# Mutating a minibinder against a MerR family transcriptional regulator

The target was a MerR family transcriptional regulator: MRISDVSRLSGASAKAIRLYEARGLLPPIARVNRYRHYSEQDLAWIRMIRLALSLGIPLAAIASLKQADGQMDWPAVLALLQRRQQQVAIERERLAQVHARLQQLDQELRHWLQDGGQCGAGGDPCPSGV

The starting binder was: NKLEALLSLMAYLFKEGALGREMLEDLARTIARASGDEELERMVERLIEENKDSSVETLFRKVYRALKDYAEAQQ

Backbone model:
Amino acid sequence: MRISDVSRLSGASAKAIRLYEARGLLPPIARVNRYRHYSEQDLAWIRMIRLALSLGIPLAAIASLKQADGQMDWPAVLALLQRRQQQVAIERERLAQVHARLQQLDQELRHWLQDGGQCGAGGDPCPSGV
Amino acid sequence: NKLEALLSLMAYLFKEGALGREMLEDLARTIARASGDEELERMVERLIEENKDSSVETLFRKVYRALKDYAEAQQ
Repeated sequence: MRISDVSRLSGASAKAIRLYEARGLLPPIARVNRYRHYSEQDLAWIRMIRLALSLGIPLAAIASLKQADGQMDWPAVLALLQRRQQQVAIERERLAQVHARLQQLDQELRHWLQDGGQCGAGGDPCPSGV
Repeated sequence: NKLEALLSLMAYLFKEGALGREMLEDLARTIARASGDEELERMVERLIEENKDSSVETLFRKVYRALKDYAEAQQ
């Protein structure tokens, strides 16, 4: 298939596909009548790269998982995914705490505004805000 | 449990269309080798050979079933 077909079927831009090739993430791509010809295996691999990127795995880490013989280091892939899952779990907890703090501030501001949050608006300090 | 983790990875990647025939075969062999069971390795090789002219979907279904049944029997 041509690069336009692979781009459509994988969702990767032609520029991204050429970047993957330049980074050595794709095997040498066959040429038919001077045009790049991508196999079904190439398409599946491009989908694999995009899937990994969507999980927040950097391109350099993806490059290190494919061995010189073109085979995947599947135990290393599993270890990388486990580390990524752990990172994501930590970030989820941090973001949940930030979200809870923002909700608390919003509730306090709404309460203040409803209960006569005119303290200080006329120039006078609030009694409790000393 | 590395065996079940690799099996889950195989199913996920296949569902996403990211697992071509060559990668499917390699991963299936890797799972079988990780078991340490030569009978399972022979079964996977037999399934690959018997399905060399089948669709990748047919091959996936057969190897996944065999590996899944093996993993469940080890519990």

All structures and outcomes here were predicted computationally, and none has been tested by experiment.

## Leu9 to Trp and Arg21 to Gln

Binder Leu9, in helix 1, lay against target Trp74 and Leu81, while Arg21, in helix 2, grazed target Gln41. These mutations, when placed in the template (the best design so far), shifted predicted binding very unfavorably. Trp9 reached target Leu55 but left Trp74, and neighboring contacts disappeared, suggesting that its bulk displaced the helix.

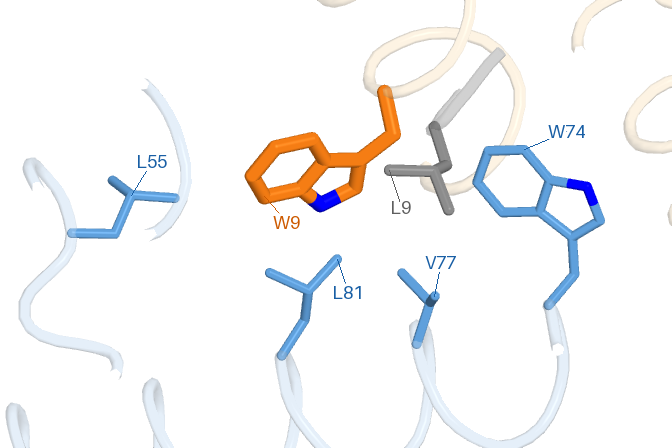
Leu9 to Trp, with the old side chain gray, the new orange, and target Leu55, Trp74, Val77 and Leu81 blue. Here and below, any dashes link polar atoms that lie close in one sampled model; the text goes by what most predictions agree on, which may be fewer bonds.

## Ala5 to Tyr and Ala18 to Tyr

Binder Ala5, in helix 1, touched target Leu78; Ala18, in the loop, touched target Arg47 and Met48. Judged against the template, this design's predicted hold was far looser. Both tyrosines kept those partners and Tyr18 added target Leu51, but binder Leu6 and Leu9 lost target Trp74. Either ring may have wedged the surfaces apart.

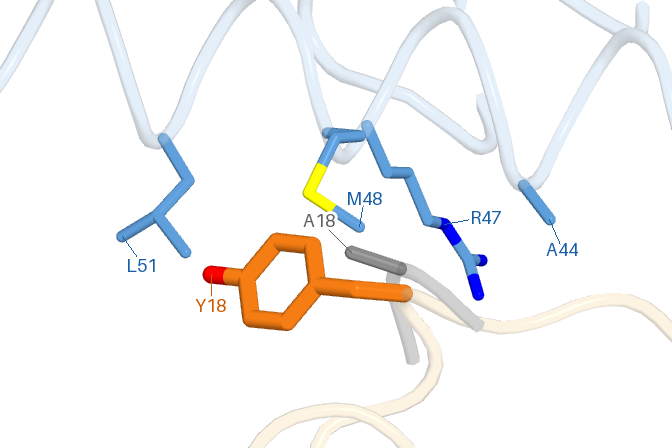
Ala18 to Tyr beside target Arg47, Met48 and Leu51.

## Ala5 to Ile and Leu9 to Ala

Binder Ala5 and Leu9 together covered target Trp74, Leu78 and Leu81. Grafting these mutations onto the template greatly loosened its modelled grip. Ile5 only brushed the target and Ala9 made no lasting contact, so lost hydrophobic packing was a likely cause.

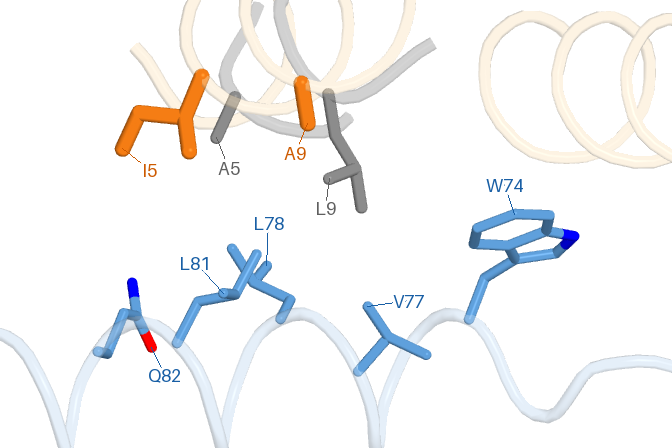
Ala5 to Ile and Leu9 to Ala near target Trp74, Leu78 and Leu81.

## Gly20 to Ser and Asp26 to Ser

Binder Gly20, in the loop, grazed target Ala44; Asp26, in helix 2, touched target Gln71 and hydrogen-bonded to Trp74. The mutations yielded a binder predicted to grip more firmly, which became the template. Ser20 met target Gln41, and Ser26 kept the hydrogen bond. Binder Met23 and Thr30 gained target Trp74 and Pro75 respectively, although binder Leu9 lost its earlier partners. A smaller, uncharged residue 26 may have let helix 2 settle closer.

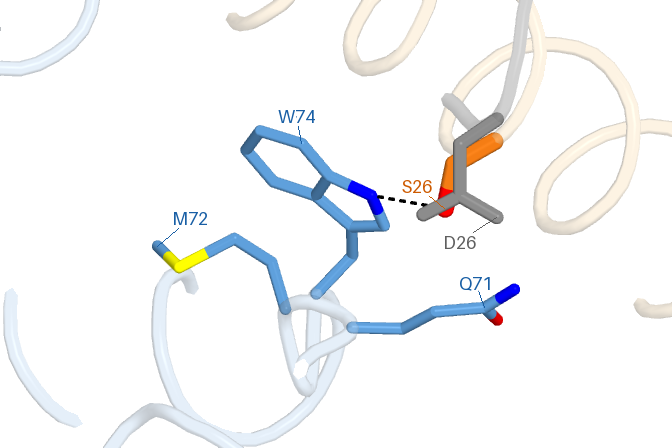
Asp26 to Ser beside target Gln71, Met72 and Trp74.

## Leu13 to Trp and Ala18 to Val

Binder Leu13, in helix 1, nestled against target Met48 and Trp74, and Ala18 against target Arg47 and Met48. Relative to the template, the mutations were predicted to strongly disfavor complex formation. No reliable binding arrangement emerged, so contacts could not explain the result, although tryptophan may have been too large.

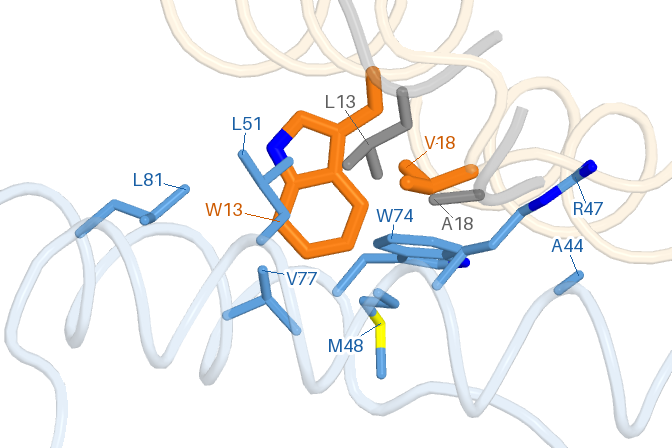
Leu13 to Trp and Ala18 to Val near target Arg47, Met48 and Trp74.

## Tyr12 to Leu and Gly17 to Tyr

Binder Tyr12, in helix 1, touched target Leu51, and the binder's loop backbone at Gly17 hydrogen-bonded to target Arg47. Placed in the template, these mutations left predicted binding about where it was, and were not retained. Tyr17 kept the bond and leaned on Arg47, perhaps offsetting the contact lost by Leu12.

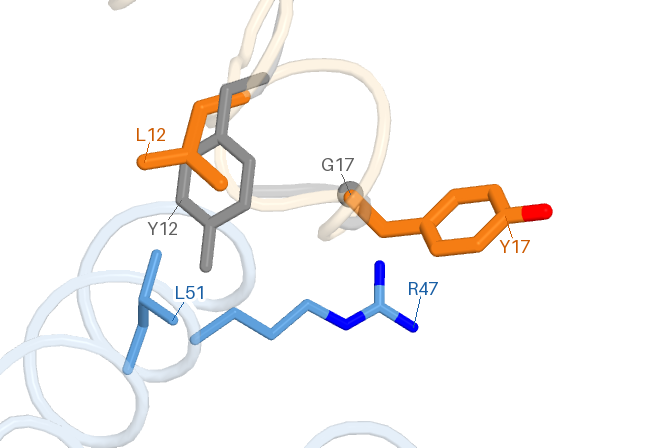
Tyr12 to Leu and Gly17 to Tyr beside target Arg47 and Leu51.

## Leu6 to Met and Leu19 to Tyr

Binder Leu6, in helix 1, bridged target Trp74 and Leu78; Leu19, in the loop, skimmed target Ala44 and Trp74. Judged against the template, the design's computed hold was looser. Met6 touched target Pro75 instead, and Tyr19 skimmed only Ala44. Withdrawal from Trp74 probably contributed.

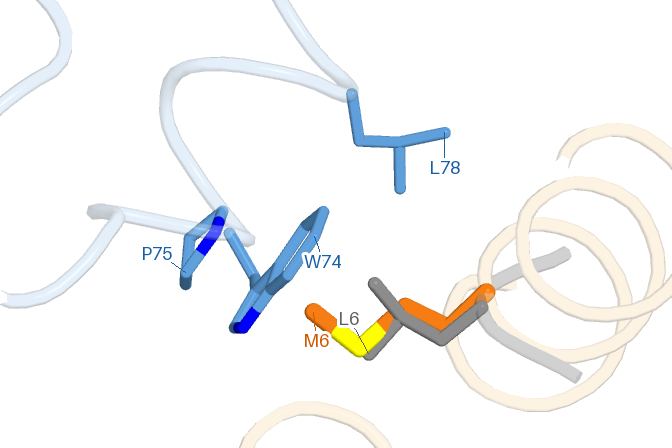
Leu6 to Met beside target Trp74, Pro75 and Leu78.

## Tyr12 to His and Ala18 to Pro

Binder Tyr12 rested on target Leu51, and Ala18 on target Arg47 and Met48. Grafting these mutations onto the template loosened its predicted grip. Pro18 kept both partners, but His12 made no stable contact and binder Ser20 left target Gln41. Proline's constrained backbone may have reshaped the loop.

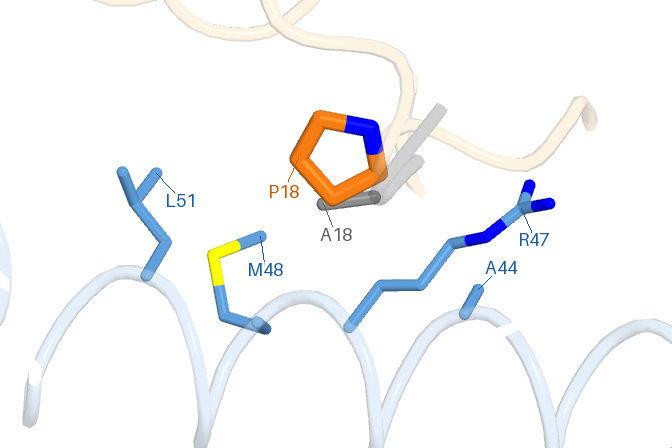
Ala18 to Pro beside target Arg47 and Met48.

## Leu13 to Tyr and Met23 to Leu

Binder Leu13 touched target Met48 and Trp74; Met23, in helix 2, touched target Trp45 and Trp74. The mutations yielded a binder expected to grip far less firmly than the template. Tyr13 added target Leu51 and Val77, while Leu23 exchanged Trp45 for Met48. The added contacts did not explain the decline; crowding by tyrosine or losing Trp45 might.

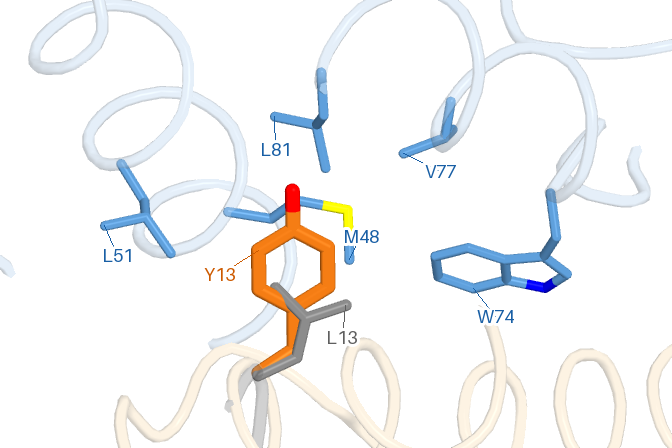
Leu13 to Tyr among target Met48, Leu51, Trp74 and Val77.

## Ala18 to Val and Glu22 to Leu

Binder Ala18 met target Arg47 and Met48; Glu22, in helix 2, met target Gln41. Relative to the template, the mutations seemed to favor complex formation in the prediction, and both were carried forward. Val18 added target Leu51, Leu22 added target Asp69, and binder Ser20 hydrogen-bonded to Gln41, although binder Tyr12 and Gly17 lost their contacts. Valine plausibly filled a small hydrophobic gap, while leucine removed a negative charge near Asp69. Neither mutation was tested alone.

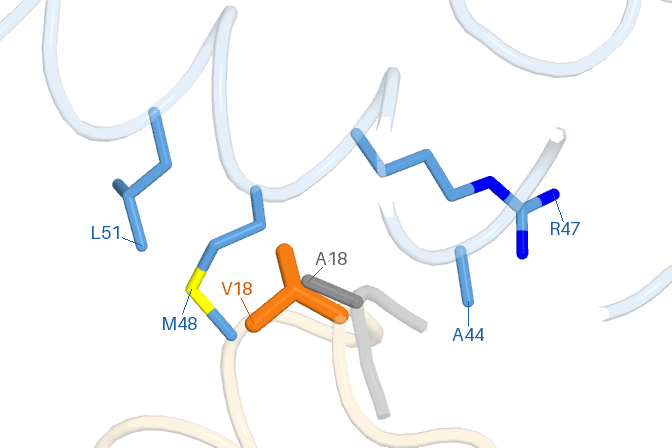
Ala18 to Val beside target Arg47, Met48 and Leu51.

## Leu6 to Tyr and Ser26 to Gln

Binder Leu6 contacted target Trp74 and Leu78; Ser26 touched target Gln71 and hydrogen-bonded to Trp74. Placed in the new template, the mutations shifted predicted binding unfavorably. Tyr6 kept only Leu78 and Gln26 only Gln71, suggesting that the larger side chains fitted poorly around Trp74.

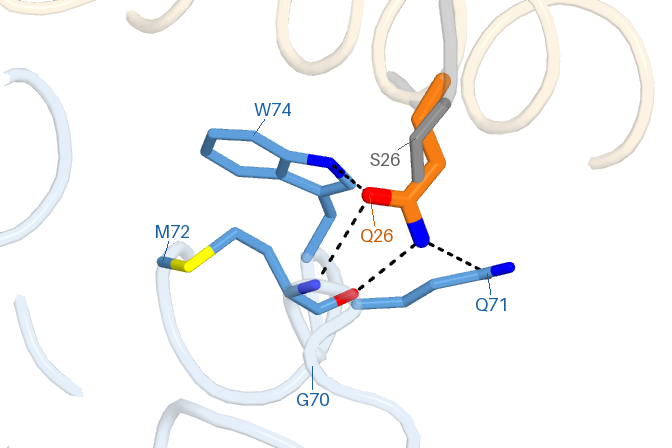
Ser26 to Gln beside target Gln71 and Trp74.

## Glu16 to Leu and Met23 to Arg

Binder Glu16, in helix 1, touched target Leu51, while Met23 sat among target Ala44, Trp45, Gly70 and Trp74. Judged against the template, the design's modelled hold was much looser. Leu16 retained Leu51, but Arg23 kept only the tryptophans and approached target Lys66. A positive charge probably suited neither the nonpolar pocket nor the nearby lysine.

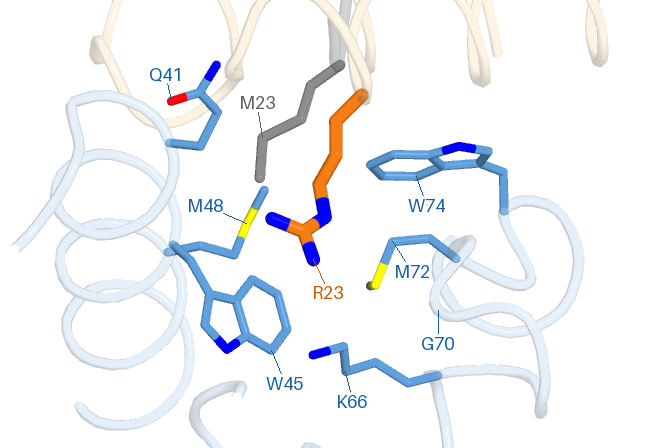
Met23 to Arg among target Trp45, Lys66 and Trp74.

## Leu22 to Gln and Ser26 to His

Binder Leu22 lay against target Gln41 and Asp69, and Ser26 engaged target Gln71 and Trp74. Grafting these mutations onto the template weakened its predicted grip. His26 preserved the hydrogen bond, but Gln22 lost Asp69 and binder Met23 lost target Gly70. The bond apparently could not make up for poorer packing along this target loop.

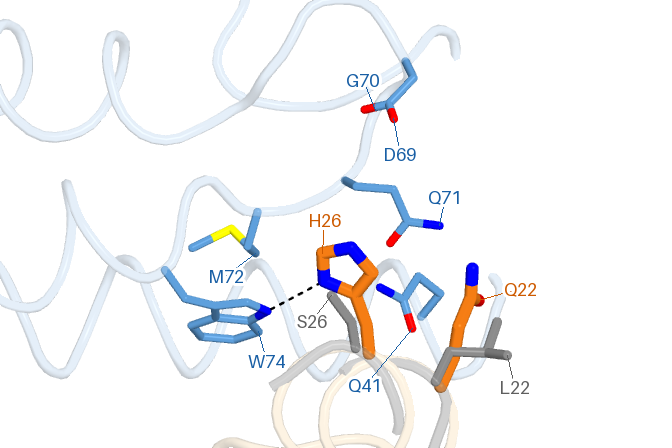
Leu22 to Gln and Ser26 to His near target Gln41, Asp69 and Trp74.

## Lys2 to Ser and Glu16 to Arg

In binder helix 1, Lys2 touched target Pro75 and Glu16 touched target Leu51. The mutations yielded a binder computed to grip less firmly than the template. Arg16 kept Leu51, but Ser2 was perhaps too short to reach Pro75. Helix 2 also lost target Gly70 and Gln71, for no evident reason.

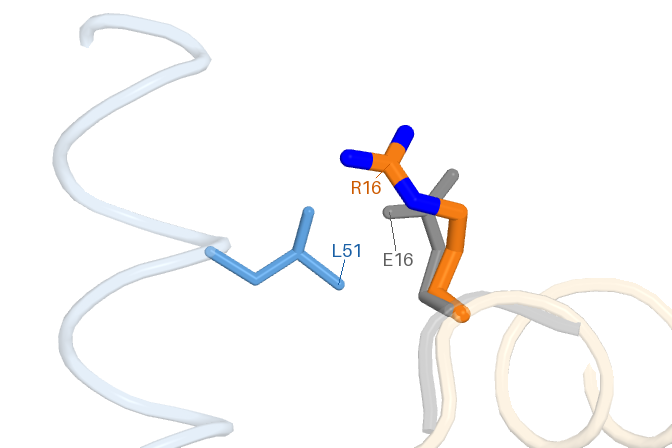
Glu16 to Arg beside target Leu51.

## Ala5 to Leu and Leu6 to Ile

Binder Ala5 and Leu6 shared target Leu78, with Leu6 also reaching target Trp74. Relative to the template, the mutations appeared to strongly disfavor the modelled complex. Leu5 merely grazed target Gln82, and Ile6 grazed Leu78. Extra bulk or altered branching may have unseated helix 1.

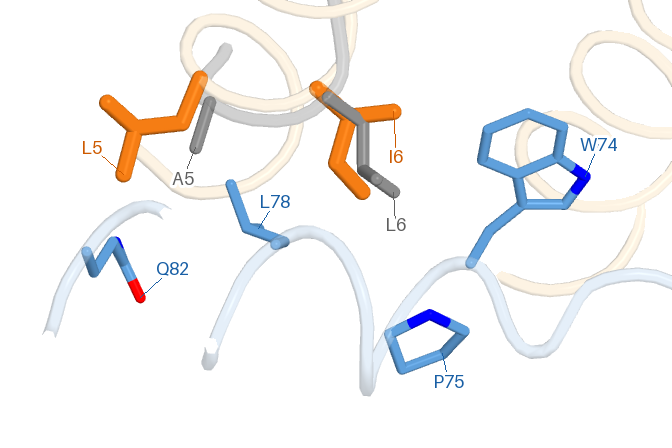
Ala5 to Leu and Leu6 to Ile near target Trp74, Leu78 and Gln82.

## Leu13 to Trp and Leu22 to Thr

Binder Leu13 contacted target Met48 and Trp74, and Leu22 contacted target Gln41 and Asp69. Placed in the template, the mutations shifted predicted binding very unfavorably, leaving no trustworthy complex to inspect. Both designs containing Trp13 behaved this way, pointing to its bulk as a likely cause.

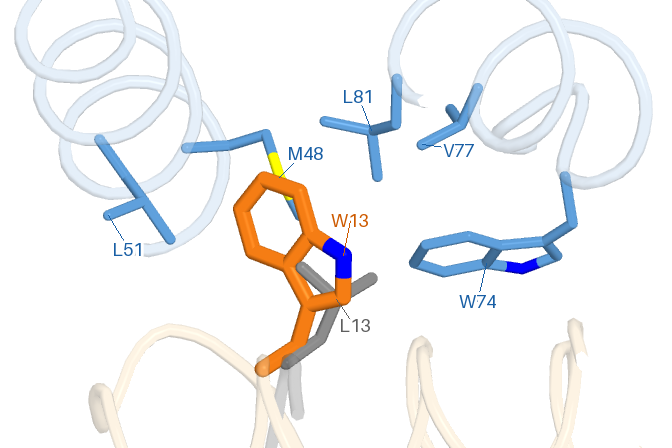
Leu13 to Trp among target Met48, Leu51 and Trp74.

## The final design

The best design combined Ala18 to Val, Gly20 to Ser, Glu22 to Leu and Asp26 to Ser, and was predicted to bind far better than the starting binder: NKLEALLSLMAYLFKEGVLSRLMLESLARTIARASGDEELERMVERLIEENKDSSVETLFRKVYRALKDYAEAQQ

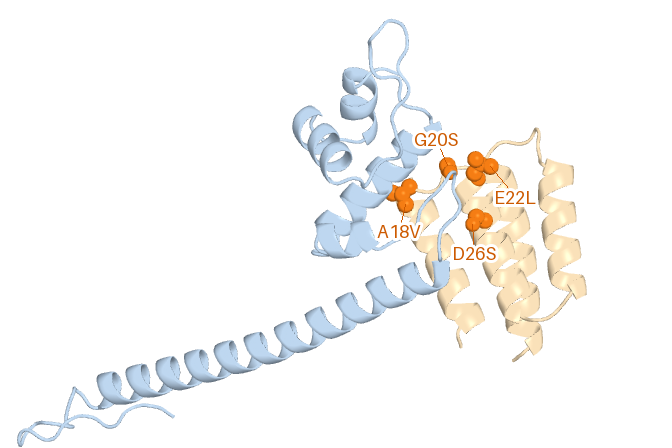
The final complex, with the target pale blue, the binder pale orange and the mutated side chains as orange spheres.

The predictions favored a binder that surrounded target Trp74 with hydrophobic side chains, namely Leu6, Leu13, Leu19, Met23 and Leu27, supported by Thr30 and a hydrogen bond from the small, neutral Ser26. Binder Ala5, Leu6 and Leu9 covered target Leu78. Elsewhere they favored a compact hydrophobic residue at binder position 18 against target Arg47, Met48 and Leu51, a small polar one at 20 for target Gln41, and a nonpolar one at 22 near target Asp69.

Because mutations came in pairs, these preferences remain inferences. The predictions argued against enlarging binder positions 5 or 26, replacing the leucines at 6 or 9, placing aromatic rings at 13, and introducing positive charge at 23.